# Fitting a minibinder to an FkbM methyltransferase domain protein

The surface this binder covers is formed mainly by the target's N-terminal helices, together with a nearby stretch of strand and loop and a small patch near the C terminus. The target is a methyltransferase FkbM domain-containing protein from Roseobacteraceae, and the binder is an 80-residue miniprotein. None of these binders has been made or assayed, so every structure and binding effect here is a prediction.

Target sequence: MKRRLRQFKSSAKATARFMRQSSLTRAQVRDALRLLTPYDTGHPLVRIGDPGDGGYLLPDDLDGLVGSYSPGVSDVLTFDLDIMNRGVPTFMADASVDGLAQGHPLAHFDKLFLGGKTGGDVISLDDWVARHGPDTGDLLLQMDIEGAEYETLHHASDATLERFRVVVVEFHSFNRITEPEIFPLYSEVLEKLHRHFAVVHLHPNNCLPPVNVAGIRLPPVFEATFLRRDRVSDATPRKNFPHELDSRNVADTKDFTMPRFWSG

Starting binder: MKYIVTVIILKVVTPSGKTLYFMKYPDDDRYLRIEKEEAEEWMAGIDFEKDEGAYSETWIDEDGNEVTFYAFEKEVDEDD

Predicted starting complex, target first:
């Protein structure tokens, strides 16, 4: 018993002298995580896109969207095809490819990366929305840009974010929220999203194993679905995870569920 | 649902006399700061000399900090 506990001393001894410089508290990290608490918002969830990676659960409140923004282009476009087949013009961006793998009359492609500030081969969210119009009406955002989410959302204006009725973000490297130099950026982004949106769904990406963060076993990569607060008709905490329409992202990798911290 | 976890708390007393507390579970990615009152609550009722599920040790590090390592078992709810 005591011998087993003593084994953790060596690691603690190696790191203890460096920890006194950090002001980041366990409570601060856990409070930031609570900003992603999911709610039942009065809309049933539907799956847009095929099962597996690249499909997402959205609130069934998709009528009247006037545009969809999907930065990050993959070989799998079934999400964007489902949206375009509803009659929604869809704008995609990726500087690493020369074009879309499939054509569609409503598909638009920019050879740019979505990021924080416009310059070079990068466009900000504000400038990208302004480039394409329309200037009014509700938009959809599906963001899976491999870690650029935080800088992109940090620089996005409140006015631009309010244009989006529904936002899907696939967060990457989320476990870095415990790093004192990273926490301010992550917490500010979560606070900004919280001001504009309620979270309606969380789904882990099983591409990486869970990491323990402040006593919570959470995915480093996960999908979050947001609904703008004016669309919320009933906000009760959600407790039923996983959803019956959820599908693991990587078929040949062990699956896992979102932590009870968010479901309980 | 309740289960037993190992909790690690570090008490760091700087050369200037400032006292700081840090906590993690063994599998957590890093230590995070906690307030003194929270540390005392976690360690309440534990006899680090007698309890088989508790261990402590104190040392002085290279910067002159007095570090006390506390490791102990605690019953928690699933979301703690």
């Amino acid at each position: 018993m005591k011998r087993r506990l003593r084994q953790f001393k060596s690691s603690a001894k190696a790191t203890a002298r460096f920890m006194r410089q950090s002001s980041l508290t366990r409570a601060q990290v856990r409070d930031a995580l609570r900003l992603l608490t999911p709610y039942d918002t009065g809309h049933p969830l539907v799956r847009i896109g095929d099962p597996g990676d690249g499909g997402y659960l959205l609130p069934d409140d998709l009528d009247g969207l006037v545009g969809s923004y999907s930065p990050g282009v993959s070989d799998v476009l079934t999400f964007d095809l489902d949206i375009m087949n509803r009659g929604v013009p869809t704008f995609m961006a990726d500087a690493s490819v020369d074009g879309l793998a499939q054509g569609h009359p409503l598909a638009h492609f920019d050879k740019l990366f979505l990021g924080g500030k416009t310059g070079g081969d990068v466009i900000s969210l504000d400038d990208w929305v302004a480039r394409h119009g329309p200037d009014t009406g509700d938009l959809l955002l599906q963001m899976d840009i491999e870690g650029a989410e935080y800088e992109t959302l940090h620089h996005a204006s409140d006015a631009t974010l309010e244009r989006f009725r529904v936002v899907v973000v696939e967060f990457h490297s989320f476990n870095r929220i415990t790093e004192p130099e990273i926490f301010p950026l992550y917490s500010e982004v979560l606070e900004k999203l919280h001001r504009h949106f309620a979270v309606v769904h969380l789904h882990p990406n099983n591409c990486l194993p869970p990491v323990n963060v402040a006593g919570i076993r959470l995915p480093p990569v996960f999908e979050a679905t947001f609904l703008r607060r004016d669309r919320v008709s009933d906000a009760t905490p959600r407790k039923n995870f996983p959803h019956e329409l959820d599908s693991r992202n990587v078929a040949d990798t062990k699956d896992f569920t979102m932590p009870r911290f968010w479901s309980g | 649902m309740k289960y037993i976890v190992t909790v690690i708390i570090l008490k760091v007393v700087t050369p200037s006399g400032k006292t700081l507390y840090f906590m993690k579970y063994p599998d957590d990615d890093r230590y995070l700061r906690i307030e003194k009152e929270e540390a005392e609550e976690w360690m309440a009722g534990i006899d680090f000399e007698k309890d088989e599920g508790a261990y402590s040790e104190t040392w002085i590090d290279e910067d002159g900090n007095e570090v006390t390592f506390y490791a102990f078992e605690k019953e928690v709810d699933e979301d703690d």

## 1. Binder position 78

Glutamine in place of Glu78 is predicted to be neutral. The glutamate, in the binder's tail, packs against the target's Arg260 and forms a salt bridge with it. Glutamine keeps the packing and offers a hydrogen bond instead, so the charge seems dispensable here. The starting binder remains the best design so far.

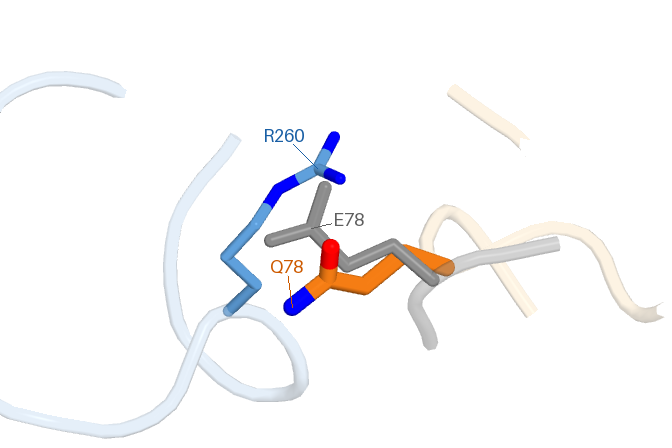
Glutamine in place of Glu78 beside the target's Arg260, with the old side chain gray, the new one orange and target residues blue. These views use one predicted model apiece and draw its polar contacts as dashes; the description keeps to bonds found in a majority of the models.

## 2. Binder position 10

With valine in place of Leu10, predicted affinity is about the same. From the first strand, leucine touches the target's Ala12 and Met19, while the shorter valine keeps only Met19. Reaching Ala12 from here apparently matters little, and leucine stays.

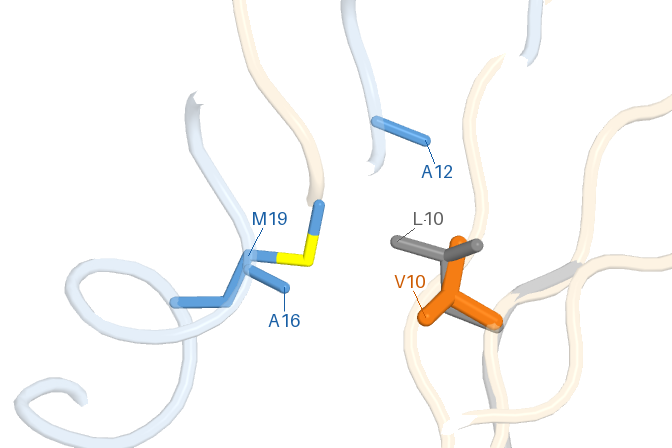
Valine in place of Leu10, shown with the target's Ala12, Ala16 and Met19.

## 3. Binder position 52

Glutamine in place of Glu52 is predicted to be tolerated, with no real gain. This loop glutamate only grazes the target's Met1, Lys2 and Leu5, and glutamine likewise brushes Met1 and Lys2. With no salt bridge to lose, removing the charge probably costs little. The mutation is not kept.

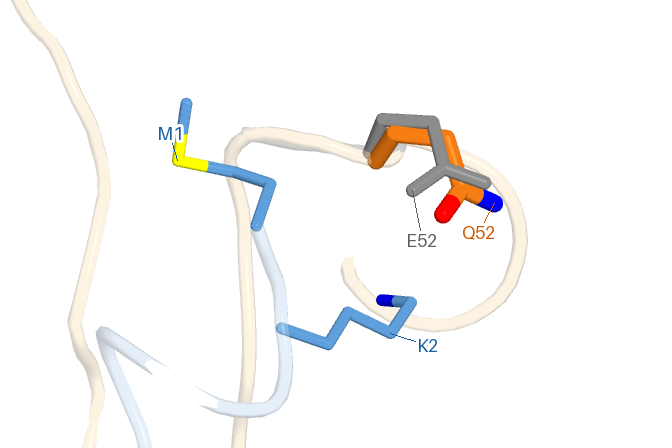
Glutamine in place of Glu52 near the target's Met1 and Lys2.

## 4. Binder position 72

Valine in place of Phe72 is predicted to be severely damaging. The phenylalanine, on the fourth strand, hardly contacts the target beyond a brush with Leu5, yet the mutant cannot be placed on the target with confidence. Interface contacts don't explain this. The ring may instead support the binder's own fold, and it is retained.

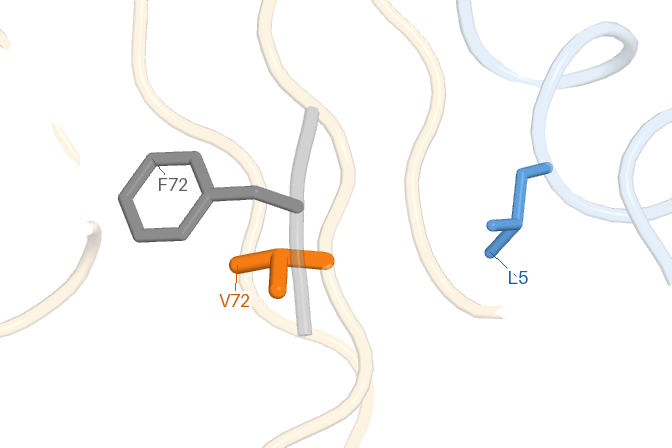
Valine in place of Phe72, shown with the target's Leu5.

## 5. Binder position 34

Predicted affinity falls sharply with phenylalanine in place of Ile34. Isoleucine rests against the target's Arg26, just after the binder's Arg33 pairs its backbone with the target's Leu24 and Arg26. The mutant has no reliable bound arrangement to inspect, but a bulky ring could plausibly crowd this closely fitted loop. Isoleucine stays.

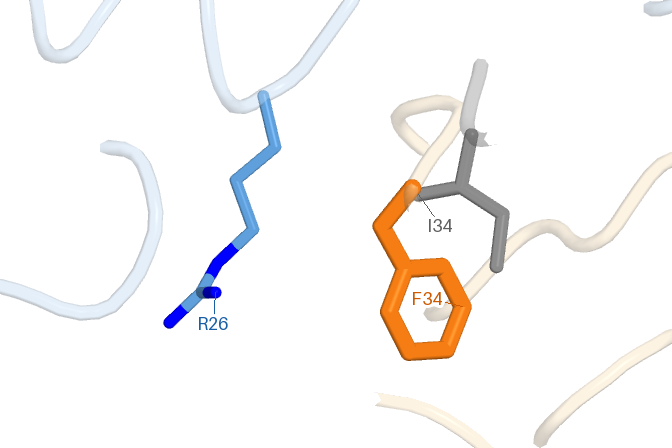
Phenylalanine in place of Ile34, shown with the target's Arg26.

## 6. Binder position 59

Aspartate in place of Trp59 is predicted to be beneficial. The tryptophan, on the third strand, lies against the target's Lys9 and Lys13, whereas aspartate forms a salt bridge with Lys9. An acid probably suits these positive neighbours better than a large ring does, although packing around the target's Met19 and Arg20 also shifts. This mutant becomes the best design so far.

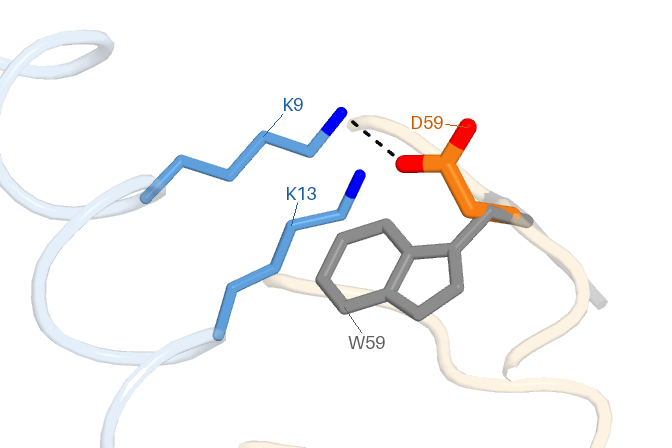
Aspartate in place of Trp59 beside the target's Lys9 and Lys13.

## 7. Binder position 38

With alanine in place of Glu38, predicted affinity is lower. This helix glutamate forms a salt bridge with the target's Arg26 in the starting complex, though it only skims that residue in the best design so far. Alanine makes no consistent contact, and the bridge from the binder's Asp59 to the target's Lys9 also disappears. The small local change hardly explains the drop, but attraction to Arg26 may count even at a distance. Glutamate is retained.

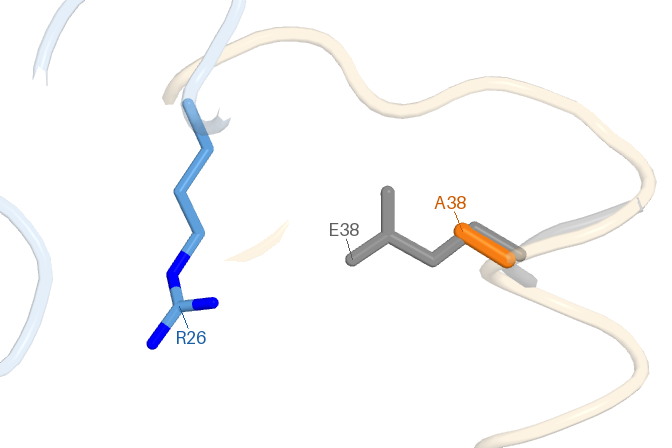
Alanine in place of Glu38, shown with the target's Arg26.

## 8. Binder position 26

Predicted affinity rises with glutamate in place of Pro26. The loop proline packs against the target's Phe8. Glutamate preserves that contact and adds a salt bridge to the target's Arg4, which also picks up a hydrogen bond from the binder's Thr6. The likely advantage is a side chain whose carbons can lie against a ring while its tip reaches a positive charge. Glu26 joins Asp59 in the best design so far.

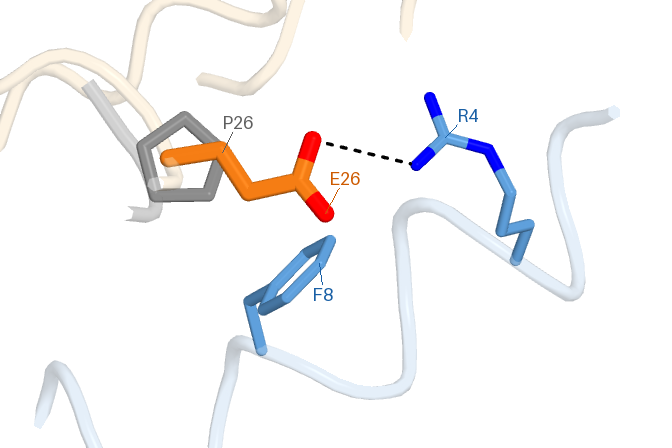
Glutamate in place of Pro26 beside the target's Arg4 and Phe8.

## 9. Binder position 28

Histidine in place of Asp28 is predicted to be deleterious. In this loop, aspartate packs against the target's Ala214 and hydrogen bonds to the backbone of Gly215. Histidine gives up both contacts, and its backbone takes over the bond to the target's Asn212 previously made by the binder's Asp29. The ring seems a poor substitute for a carboxylate as an acceptor for backbone NH groups, so the mutation is dropped.

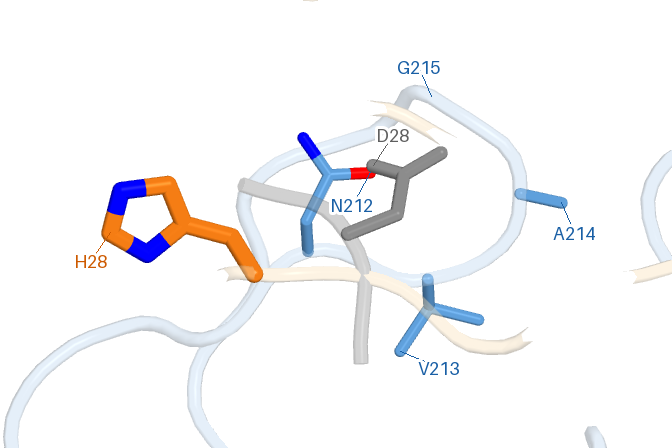
Histidine in place of Asp28, shown with the target's Asn212, Val213, Ala214 and Gly215.

## 10. Binder position 10

Tyrosine in place of Leu10 leaves predicted affinity essentially unchanged. Leucine now sits against the target's Ala12 and Ala16. Tyrosine instead contacts Ser10, Thr15 and Phe18 and hydrogen bonds to the Ser10 backbone, while the binder's Val12 and Leu20 lose their packing on the target's Arg20. The new contacts appear merely to replace the old, and leucine stays.

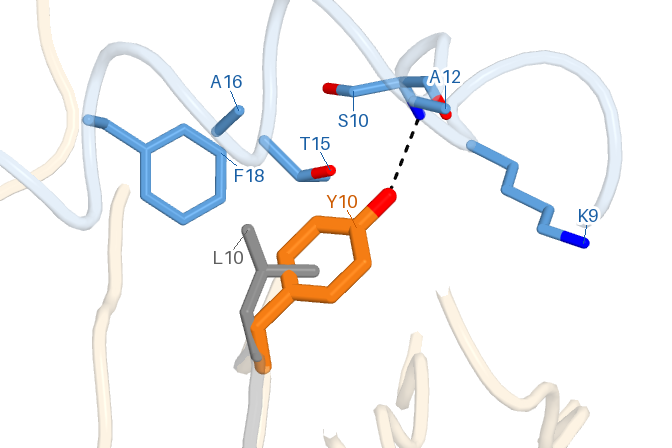
Tyrosine in place of Leu10, shown with the target's Lys9, Ser10, Ala12, Thr15, Ala16 and Phe18.

## 11. Binder position 10

Isoleucine in place of Leu10 is predicted to be neutral. Both side chains pack against the target's Ala12 and Ala16. Taken with valine and tyrosine, this suggests the site accepts largely hydrophobic residues of quite different shapes. The best design so far is unchanged.

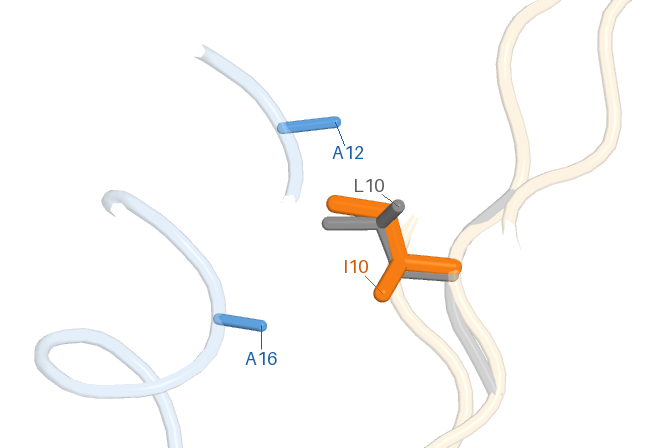
Isoleucine in place of Leu10 beside the target's Ala12 and Ala16.

## 12. Binder position 28

Glutamate in place of Asp28 is predicted to be advantageous. Where aspartate hydrogen bonds to the backbone of the target's Gly215, glutamate bonds to the backbones of both Ala214 and Gly215, and its packing moves from Ala214 to Asn212. The extra methylene probably lets the same acidic group settle better into this loop. Elsewhere, the binder's Glu38 regains its salt bridge with the target's Arg26. Glu28 is carried forward with Glu26 and Asp59.

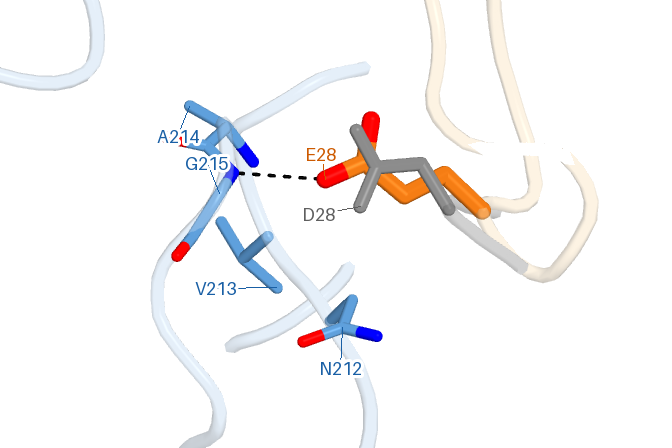
Glutamate in place of Asp28, shown with the target's Asn212, Val213, Ala214 and Gly215.

## 13. Binder position 6

Predicted affinity holds steady with isoleucine in place of Thr6. On the first strand, threonine hydrogen bonds to the target's Arg4, whereas isoleucine packs against Leu5. Trading the polar contact for a hydrophobic one seems to come out even, and threonine is kept.

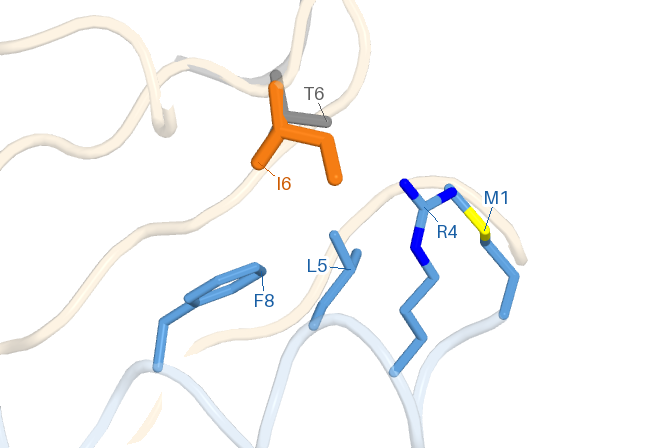
Isoleucine in place of Thr6, shown with the target's Met1, Arg4, Leu5 and Phe8.

## 14. Binder position 28

With lysine in place of Glu28, predicted affinity is far lower. The glutamate's hydrogen bonds to the target's Ala214 and Gly215 vanish, and lysine only brushes Val211 and Asn212. Its charged amine cannot accept hydrogen bonds and may also be repelled by the target's nearby Arg217. Like the histidine result, this points to a need for an acid. Glutamate stays.

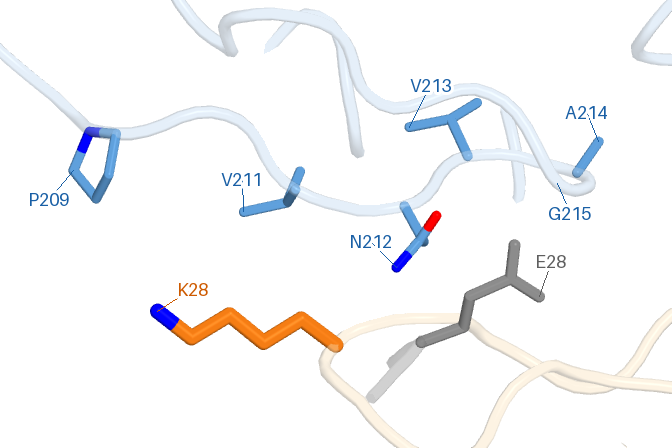
Lysine in place of Glu28, shown with the target's Pro209, Val211, Asn212, Val213, Ala214 and Gly215.

## The resulting design and what the target wants

The best design overall has aspartate in place of Trp59, glutamate in place of Pro26 and glutamate in place of Asp28. Its predicted affinity is far higher than the starting binder's, and its interface is modelled with confidence.

Final binder: MKYIVTVIILKVVTPSGKTLYFMKYEDEDRYLRIEKEEAEEWMAGIDFEKDEGAYSETDIDEDGNEVTFYAFEKEVDEDD

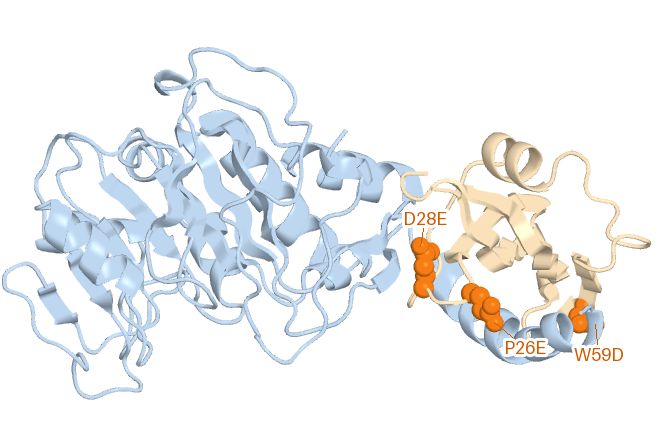
The whole final complex, with the target pale blue, the binder pale orange and the side chains that differ from the start as orange spheres.

The predictions favor acidic side chains facing the target's lysines and arginines. The binder's Glu26 pairs with Arg4, its Glu38 with Arg26, and its Asp59 with a lysine, Lys13 in the final complex and Lys9 earlier. Position 28 wants an acid that reaches the backbone of the target's Ala214 and Gly215, with glutamate preferred to aspartate.

Hydrophobic packing accompanies these charges. The binder's Ile8, Tyr31 and Phe69 lie along the target's first helix, and its Leu32 sits among the target's Leu24, Val29 and Ala214, though none of these was varied. Binder positions 6, 10, 52 and 78 accept the alternatives tried without benefit.

The predictions argue against histidine and especially lysine at binder position 28, alanine at 38, phenylalanine at 34 and valine at 72. They favor keeping Ile34 and Phe72, even though Phe72 scarcely meets the target.